Biochemist: The target is a SAM domain-containing protein from Mesangiospermae, possibly just one domain of it.

Target sequence: MIGQKFSKPQSEDTYYSRTRSMLQQLGLQKYEKNFKKGLLTDQTLPLLTDSALRDVKIPPGPRLLILDQIKRDPELVQAK

Starting minibinder: SSSEDDDKEQLKIIKSNLKAYKAMLKKTKDPSMRALIKSVIKLYKKKKKELVKKIGGGDDEEEEEEE

Structure prediction before any mutation:
């Protein structure tokens, strides 16, 4: 049969799962669209910078919260 | 929404991040982080190509990638 999930083309859920959870924890889920605009996927979370978040129009307070959470959460930086 | 301005803004963001990731790769020694950065660079290059095609039909300049 098909054996494959043809919902795979809905890659947004796949690429942003950790991002979405992190933003929900911080109460910043309205900025999920901003992450998608800049292609700031789960893969990029360990590499995320203040400048990248600023480029996608995230305010300074939220940027600090996001960067701090990434630093503190090893699951977001598992490439180490 | 689907305006050319949105796509141009996204392209600017992608280009800026590409430069940053390439610089980060040169400073990174950890093999796992290097592999991660390389995979992100590939993803961004693919998105850049898609946006260039969407905006201008391929008449954009691609030389800015490496300075």
């Amino acid at each position: 049969m098909i054996g494959q999930k043809f919902s795979k083309p809905q890659s947004e859920d796949t690429y942003y799962s950790r991002t979405r959870s992190m933003l929900q924890q911080l109460g910043l889920q309205k900025y999920e669209k901003n992450f998608k605009k800049g292609l700031l996927t789960d893969q990029t979370l360990p590499l995320l910078t203040d400048s990248a978040l600023r480029d996608v129009k995230i305010p300074p307070g939220p940027r600090l919260l996001i960067l701090d959470q990434i630093k503190r959460d090893p699951e977001l930086v598992q490439a180490k | 929404s689907s305006s050319e301005d949105d796509d141009k803004e996204q392209l600017k963001i992608i280009k800026s991040n590409l430069k940053a990731y390439k610089a980060m790769l040169k400073k990174t020694k950890d093999p796992s982080m290097r592999a991660l950065i390389k995979s992100v660079i590939k993803l961004y290059k693919k998105k850049k190509k898609e946006l260039v095609k969407k905006i201008g039909g391929g008449d954009d300049e691609e030389e800015e990638e490496e300075e």

Structural biologist: All structures and binding outcomes here are computed predictions, not measurements.

Biochemist: The first trial makes Q10->E and N17->S in the binder's helix 1, with M33->Y and V40->N in helix 2. Q10 hydrogen-bonds to the backbone of target K37, V40 packs against target Q43, T44 and L47, and the other two only graze the target. What happens?

Structural biologist: The variant is far inferior to the starting baseline by the score, and has no reliable pose. Polar asparagine may suit the spot beside target L47 poorly, but any of the changes could be responsible.

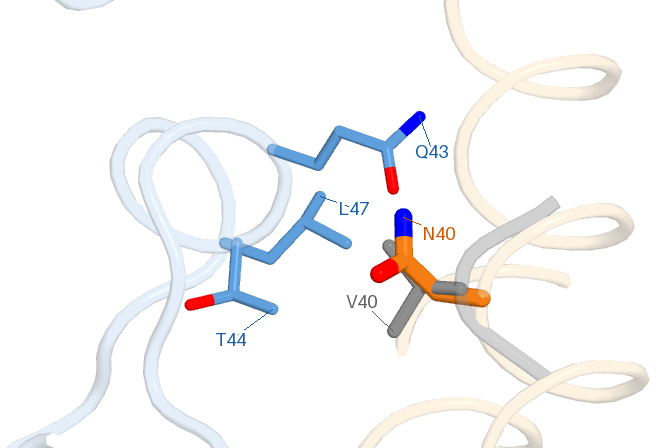
V40->N overlaid on the earlier pose near target Q43, T44 and L47, with the old side chain gray, the new orange and target residues blue. Throughout, dashed lines are the polar contacts of just the one model drawn; the text counts only contacts that most of the models share.

Biochemist: Next come D6->W, V40->L and L43->V. Binder D6 makes a backbone hydrogen bond to target K37, V40 sits against target Q43, T44 and L47, and L43 rests on target L39.

Structural biologist: Again far inferior, with no dependable placement. Leucine may crowd position 40, while valine may fall short of target L39.

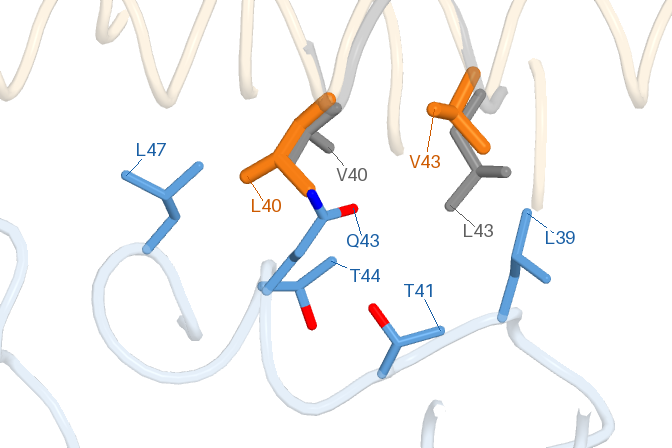
V40->L and L43->V overlaid on the earlier pose near target L39, Q43, T44 and L47.

Biochemist: What about D7->L, M33->R, L43->M and Y44->F? D7 has no steady contact, and M33 grazes target P46 and L47. L43 and Y44 pack on target L39, and Y44 hydrogen-bonds to the target backbone at G38 and L39.

Structural biologist: This is superior by the score and becomes the baseline. M43 reaches target T41 as well as L39, while F44 keeps its packing without the hydroxyl's bonds. L7 and R33 add little contact. Binder N17 and Y21 gain hydrogen bonds to the backbone of target G38 and L47, and I14 meets G38, though I13 leaves target V56. Methionine's reach and a resettled helix 1 may both help.

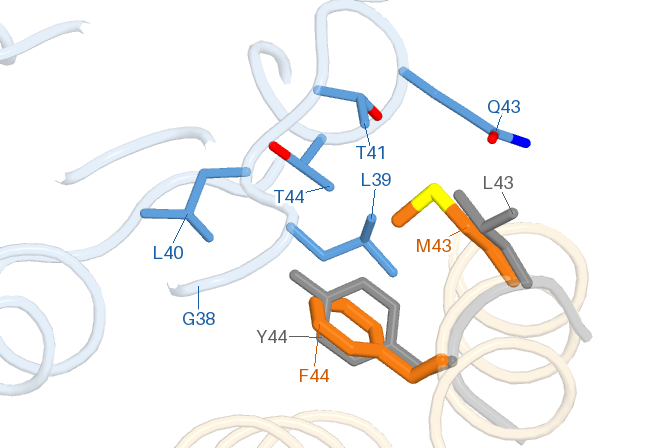
Y44->F and L43->M beside target G38, L39 and T41.

Biochemist: Then I13->G, R33->I, M43->S and K47->V. I13 packs on target K37, R33 skims target P46 and L47, and both M43 and K47 lie against target L39.

Structural biologist: By the score it is far inferior, and no pose is trustworthy. Shorter side chains probably uncover target L39, and glycine can destabilize a helix.

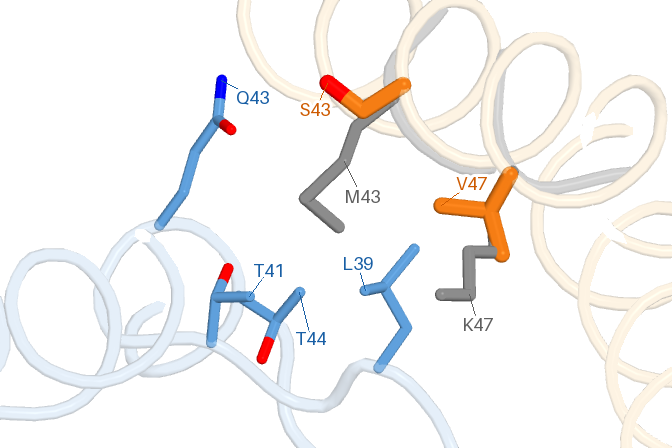
M43->S and K47->V overlaid on the earlier pose near target L39 and T41.

Biochemist: How do E4->L and A20->E fare? Both are in helix 1, and neither old residue steadily touches the target.

Structural biologist: The pair is superior and is carried forward. L4 stays uninvolved, but E20 packs against target T49 and hydrogen-bonds to it, while binder I14 loses target L39. Reaching a new patch plausibly outweighs placing a negative charge near target D55.

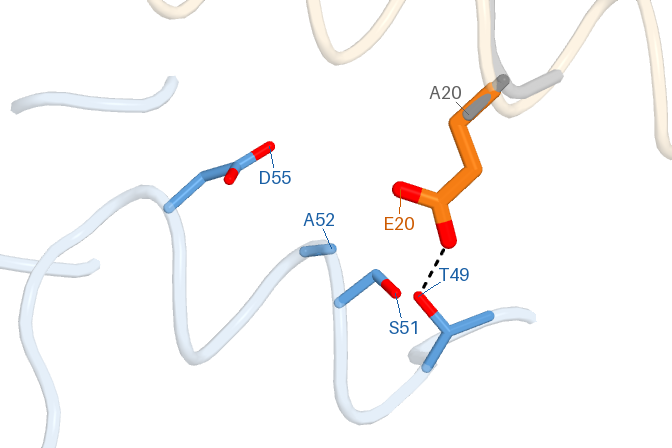
A20->E beside target T49 and D55.

Biochemist: Now I14->F and E20->R. I14 lies against target G38, and E20 has that contact with T49, close to D55.

Structural biologist: The score rates this superior, so both changes enter the baseline. R20 packs along target T49, S51 and A52, hydrogen-bonds to S51 and forms a salt bridge with D55. F14 covers target G38 and L39, while binder Y21 loses its hydrogen bond. Turning repulsion into attraction is a likely contributor, though F14 may share the credit.

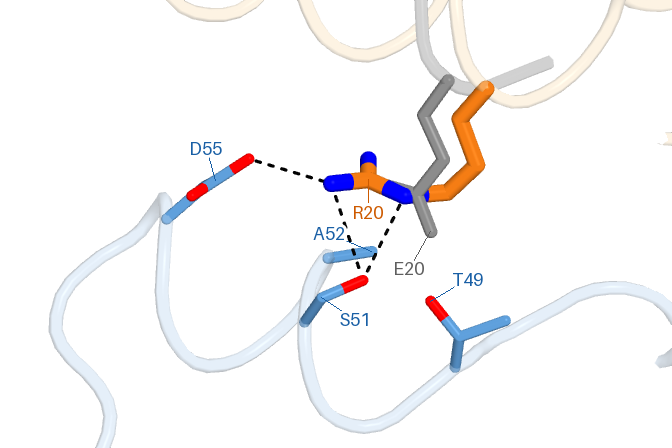
E20->R beside target T49, S51, A52 and D55.

Biochemist: Suppose we take I13->H and L36->F. I13 here touches target K37 and V56, and L36, in helix 2, touches target P46 and L47.

Structural biologist: That is far inferior, and the binder adopts a different pose. H13 lands on target Y15, and F36 on target L40, L47, L48 and A52. The rings may not fit where the aliphatic side chains sat.

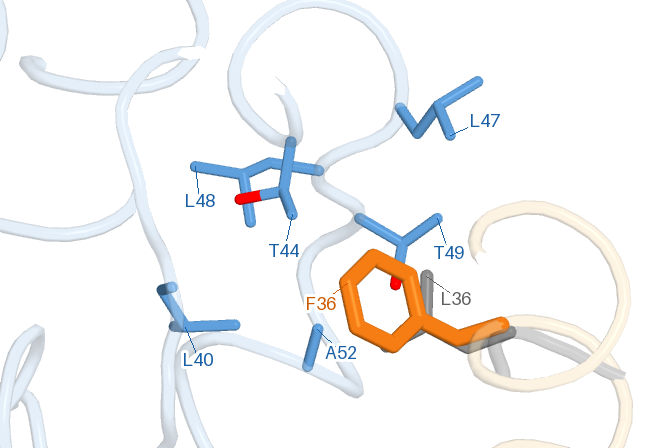
L36->F near target L40, L47, L48 and A52, with the old binder overlaid on the new pose.

Biochemist: And R20->M, M24->L and K47->Y? R20 spans target T49 to D55, M24 in helix 1 packs on target L47, and K47 on target L39.

Structural biologist: The result is far inferior by the score. M20 keeps only T49, L24 hardly reaches L47, and Y47 touches target P9 and L39. Binder N17 and R33 lose hydrogen bonds to the backbone of target G38 and P46. Methionine cannot replace arginine's polar contacts, which probably explains part of the drop.

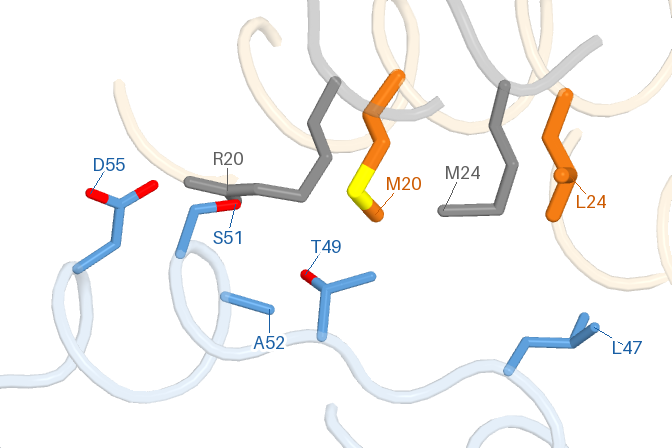
R20->M and M24->L near target L47, T49, S51 and D55.

Biochemist: The next trial has F14->V, M43->L and F44->Y. All three old residues touch target L39; F14 also touches G38, and M43 also T41.

Structural biologist: It comes out far inferior. V14 has no steady contact, L43 loses T41, and binder Q10 loses its bond to target K37. Y44 and binder Y21 regain backbone hydrogen bonds, but these apparently cannot offset the thinner packing around target L39.

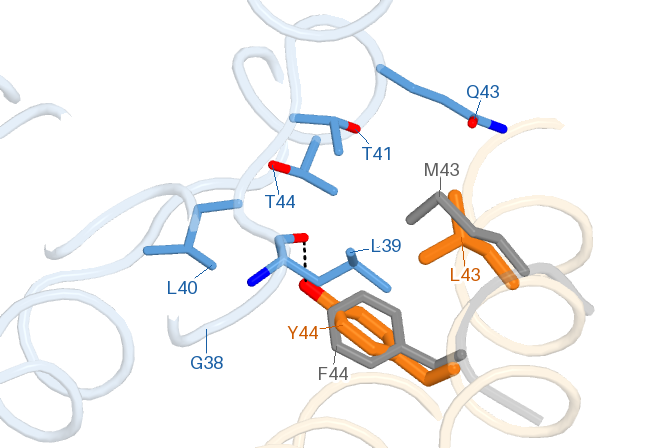
F44->Y and M43->L beside target G38, L39 and T41.

Biochemist: What of S3->E, F14->I and M24->Q? S3 has no steady contact, F14 covers target G38 and L39, and M24 rests on target L47.

Structural biologist: This variant is superior by the score and takes over as baseline. I14 holds L39, Q24 hydrogen-bonds to the backbone of L47, and binder Q10 gains packing on target K37. E3 contacts nothing steadily. Position 14 evidently needs no ring, and the amide at 24 may help by satisfying an exposed backbone group.

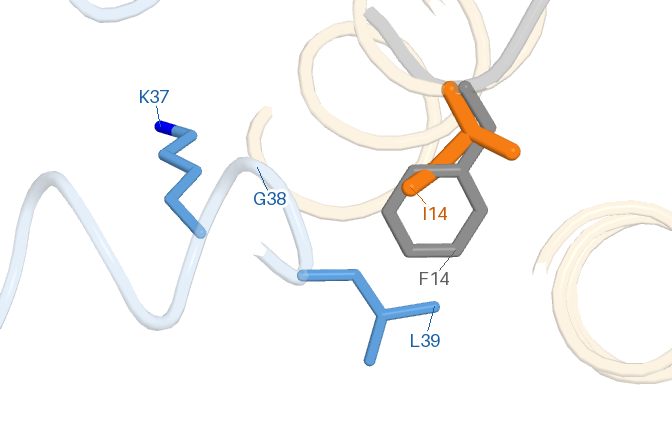
F14->I beside target K37, G38 and L39.

Biochemist: Consider R20->Y and L36->T. R20 bonds to target S51 and D55, and L36 packs on target Q43, P46 and L47.

Structural biologist: Far inferior, with no credible pose. Tyrosine cannot form the salt bridge, and threonine offers less nonpolar surface, so two anchors may fail together.

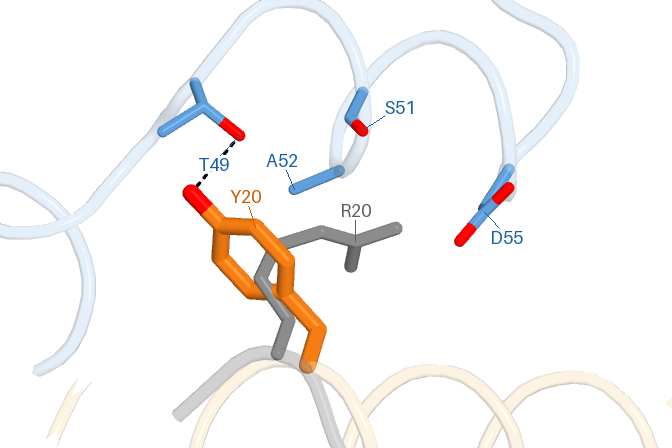
R20->Y near target T49, S51, A52 and D55.

Biochemist: Then S16->L, S32->T and S39->Q. S16 in helix 1 hydrogen-bonds to target D55. In helix 2, S32 has no steady partner and S39 hydrogen-bonds to target Q43.

Structural biologist: The score is about level, so the baseline stays. L16 packs against D55, Q39 keeps the bond to Q43, and T32 remains free. These positions seem tolerant.

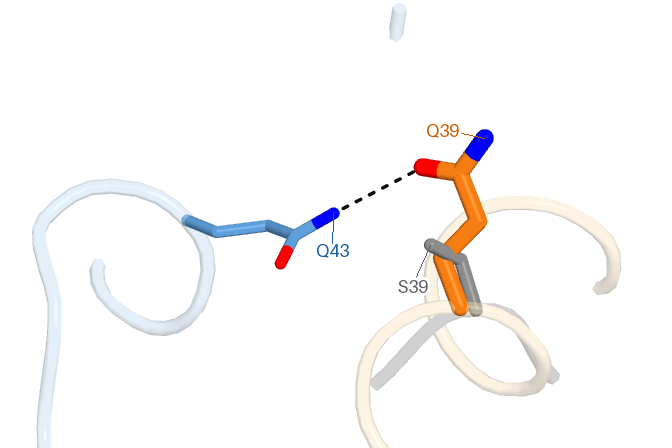
S39->Q beside target Q43.

Biochemist: How about S16->D, R33->M, I37->L and V40->T? S16 bonds to target D55, R33 to the backbone of target P46, and I37 and V40 both pack on target L47, with V40 also on Q43 and T44.

Structural biologist: Essentially a tie, and nothing is kept. L37 and T40 retain L47, T40 hydrogen-bonds to Q43, and binder F44 gains target T44. Meanwhile D16 puts like charge near D55, and the backbone bonds from binder positions 24 and 33 go. Threonine probably fits because it shares valine's shape.

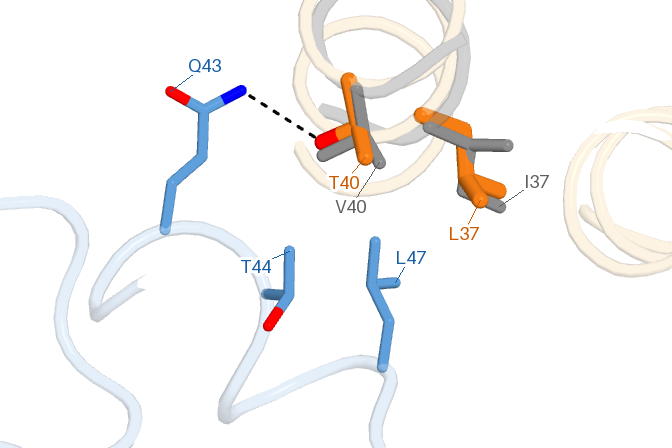
V40->T and I37->L beside target Q43, T44 and L47.

Biochemist: Next are I13->T, R20->K and V40->L. I13 packs on target K37 and V56, R20 bonds to target S51 and D55, and V40 meets target Q43, T44 and L47.

Structural biologist: By the score, far inferior, and the pose becomes uncertain. Lysine keeps the charge but lacks arginine's broad hydrogen-bonding group. Still, reduced packing at 13 or crowding at 40 could equally be the cause.

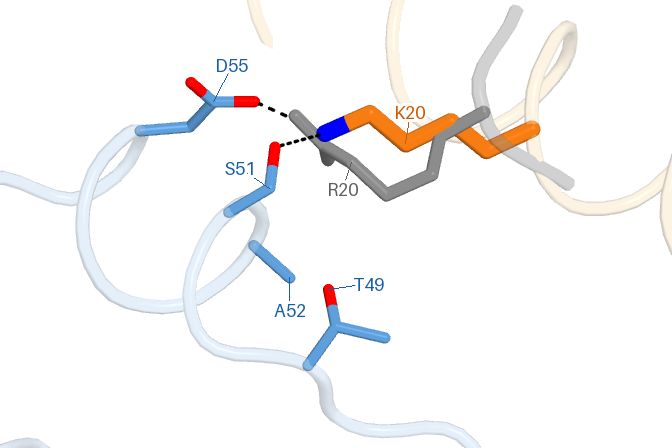
R20->K near target T49, S51, A52 and D55.

Biochemist: What happens with I37->L and M43->N? I37 touches target L47, and M43 touches target L39 and T41.

Structural biologist: The score hardly moves, and the baseline stands. L37 keeps L47, while N43 trades methionine's packing for a hydrogen bond to target Q43. Binder I14 loses target L39, and Q24 loses its bond. The new polar contact may compensate, so position 43 need not be hydrophobic.

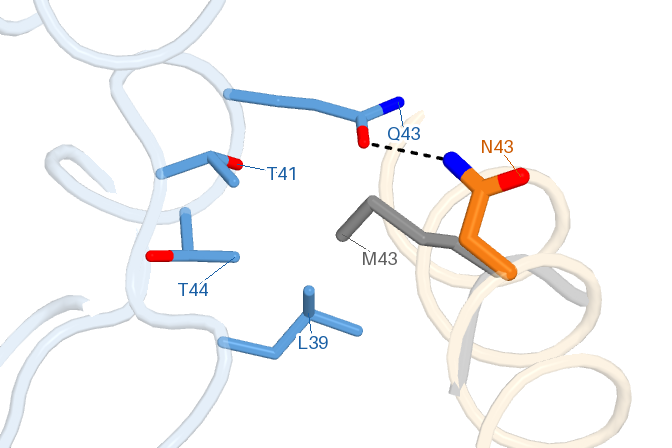
M43->N near target L39, T41 and Q43.

Biochemist: Now I13->L, L36->M, V40->I and F44->I. I13 contacts target K37 and V56, L36 and V40 pack around target Q43 and L47, and F44 covers target G38 and L39.

Structural biologist: These prove far inferior. L13 adds target G38 and D55, and I40 keeps its partners, but M36 loses Q43 and I44 scarcely reaches L39. Binder R20 and Q24 lose their bonds to target S51 and L47. Even conservative swaps can apparently disturb the fit when combined.

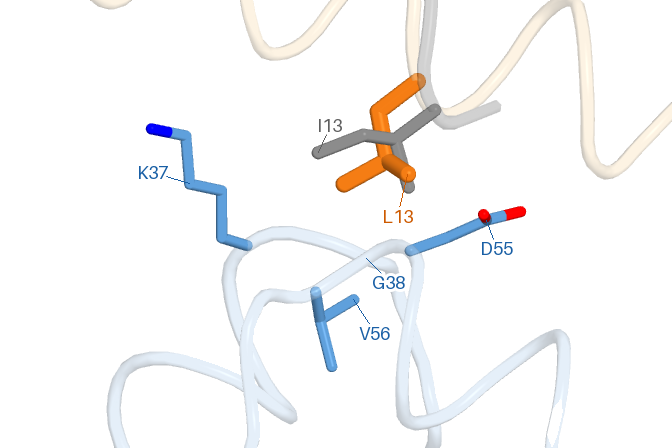
I13->L beside target K37, G38, D55 and V56.

Biochemist: And R33->E with M43->L? R33 bonds to the backbone of target P46, and M43 packs on target L39 and T41.

Structural biologist: That is inferior by the score. E33 has no steady contact, L43 keeps only L39, and binder Q24 loses its bond, although F44 gains target T44. Glutamate cannot donate a hydrogen bond to a backbone carbonyl, but M33 lost that bond in a tied variant, so the charge or the lost T41 contact may matter more.

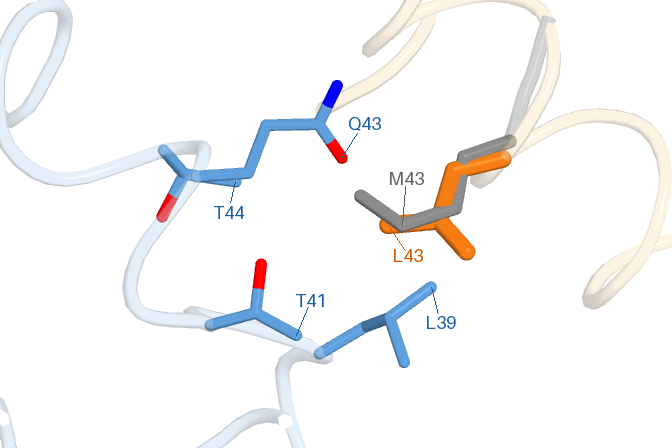
M43->L beside target L39 and T41.

Biochemist: Which design is best overall?

Structural biologist: The baseline from the tenth trial, far superior to the start by the score, with a confidently predicted interface. It carries S3->E, E4->L, D7->L, A20->R, M24->Q, M33->R, L43->M and Y44->F.

Final sequence: SSELDDLKEQLKIIKSNLKRYKAQLKKTKDPSRRALIKSVIKMFKKKKKELVKKIGGGDDEEEEEEE

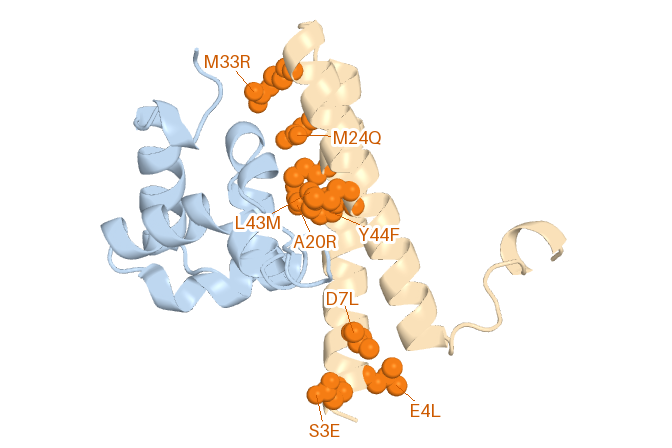
The final complex, with the target pale blue, the binder pale orange and side chains differing from the start as orange spheres.

Biochemist: So what does this target want from a binder?

Structural biologist: The predictions favor covering two target leucines. Binder I14, M43, F44 and K47 surround L39, while Y21, L36, I37 and V40 surround L47. Position 14 takes isoleucine or phenylalanine, 37 isoleucine or leucine, 40 a small branched side chain, and 43 methionine or an asparagine that reaches target Q43. Binder I13 packs on target K37 and V56.

Around that packing, they favor arginine at 20, facing target S51 and D55, and polar side chains at 10, 17, 24 and 33 that hydrogen-bond to the target backbone. Binder positions 16, 32 and 39 look flexible.

They disfavor replacing binder I13, R20 or L36, enlarging V40, and shrinking position 14 or 44. Since the changes came in groups, each of these preferences is an inference.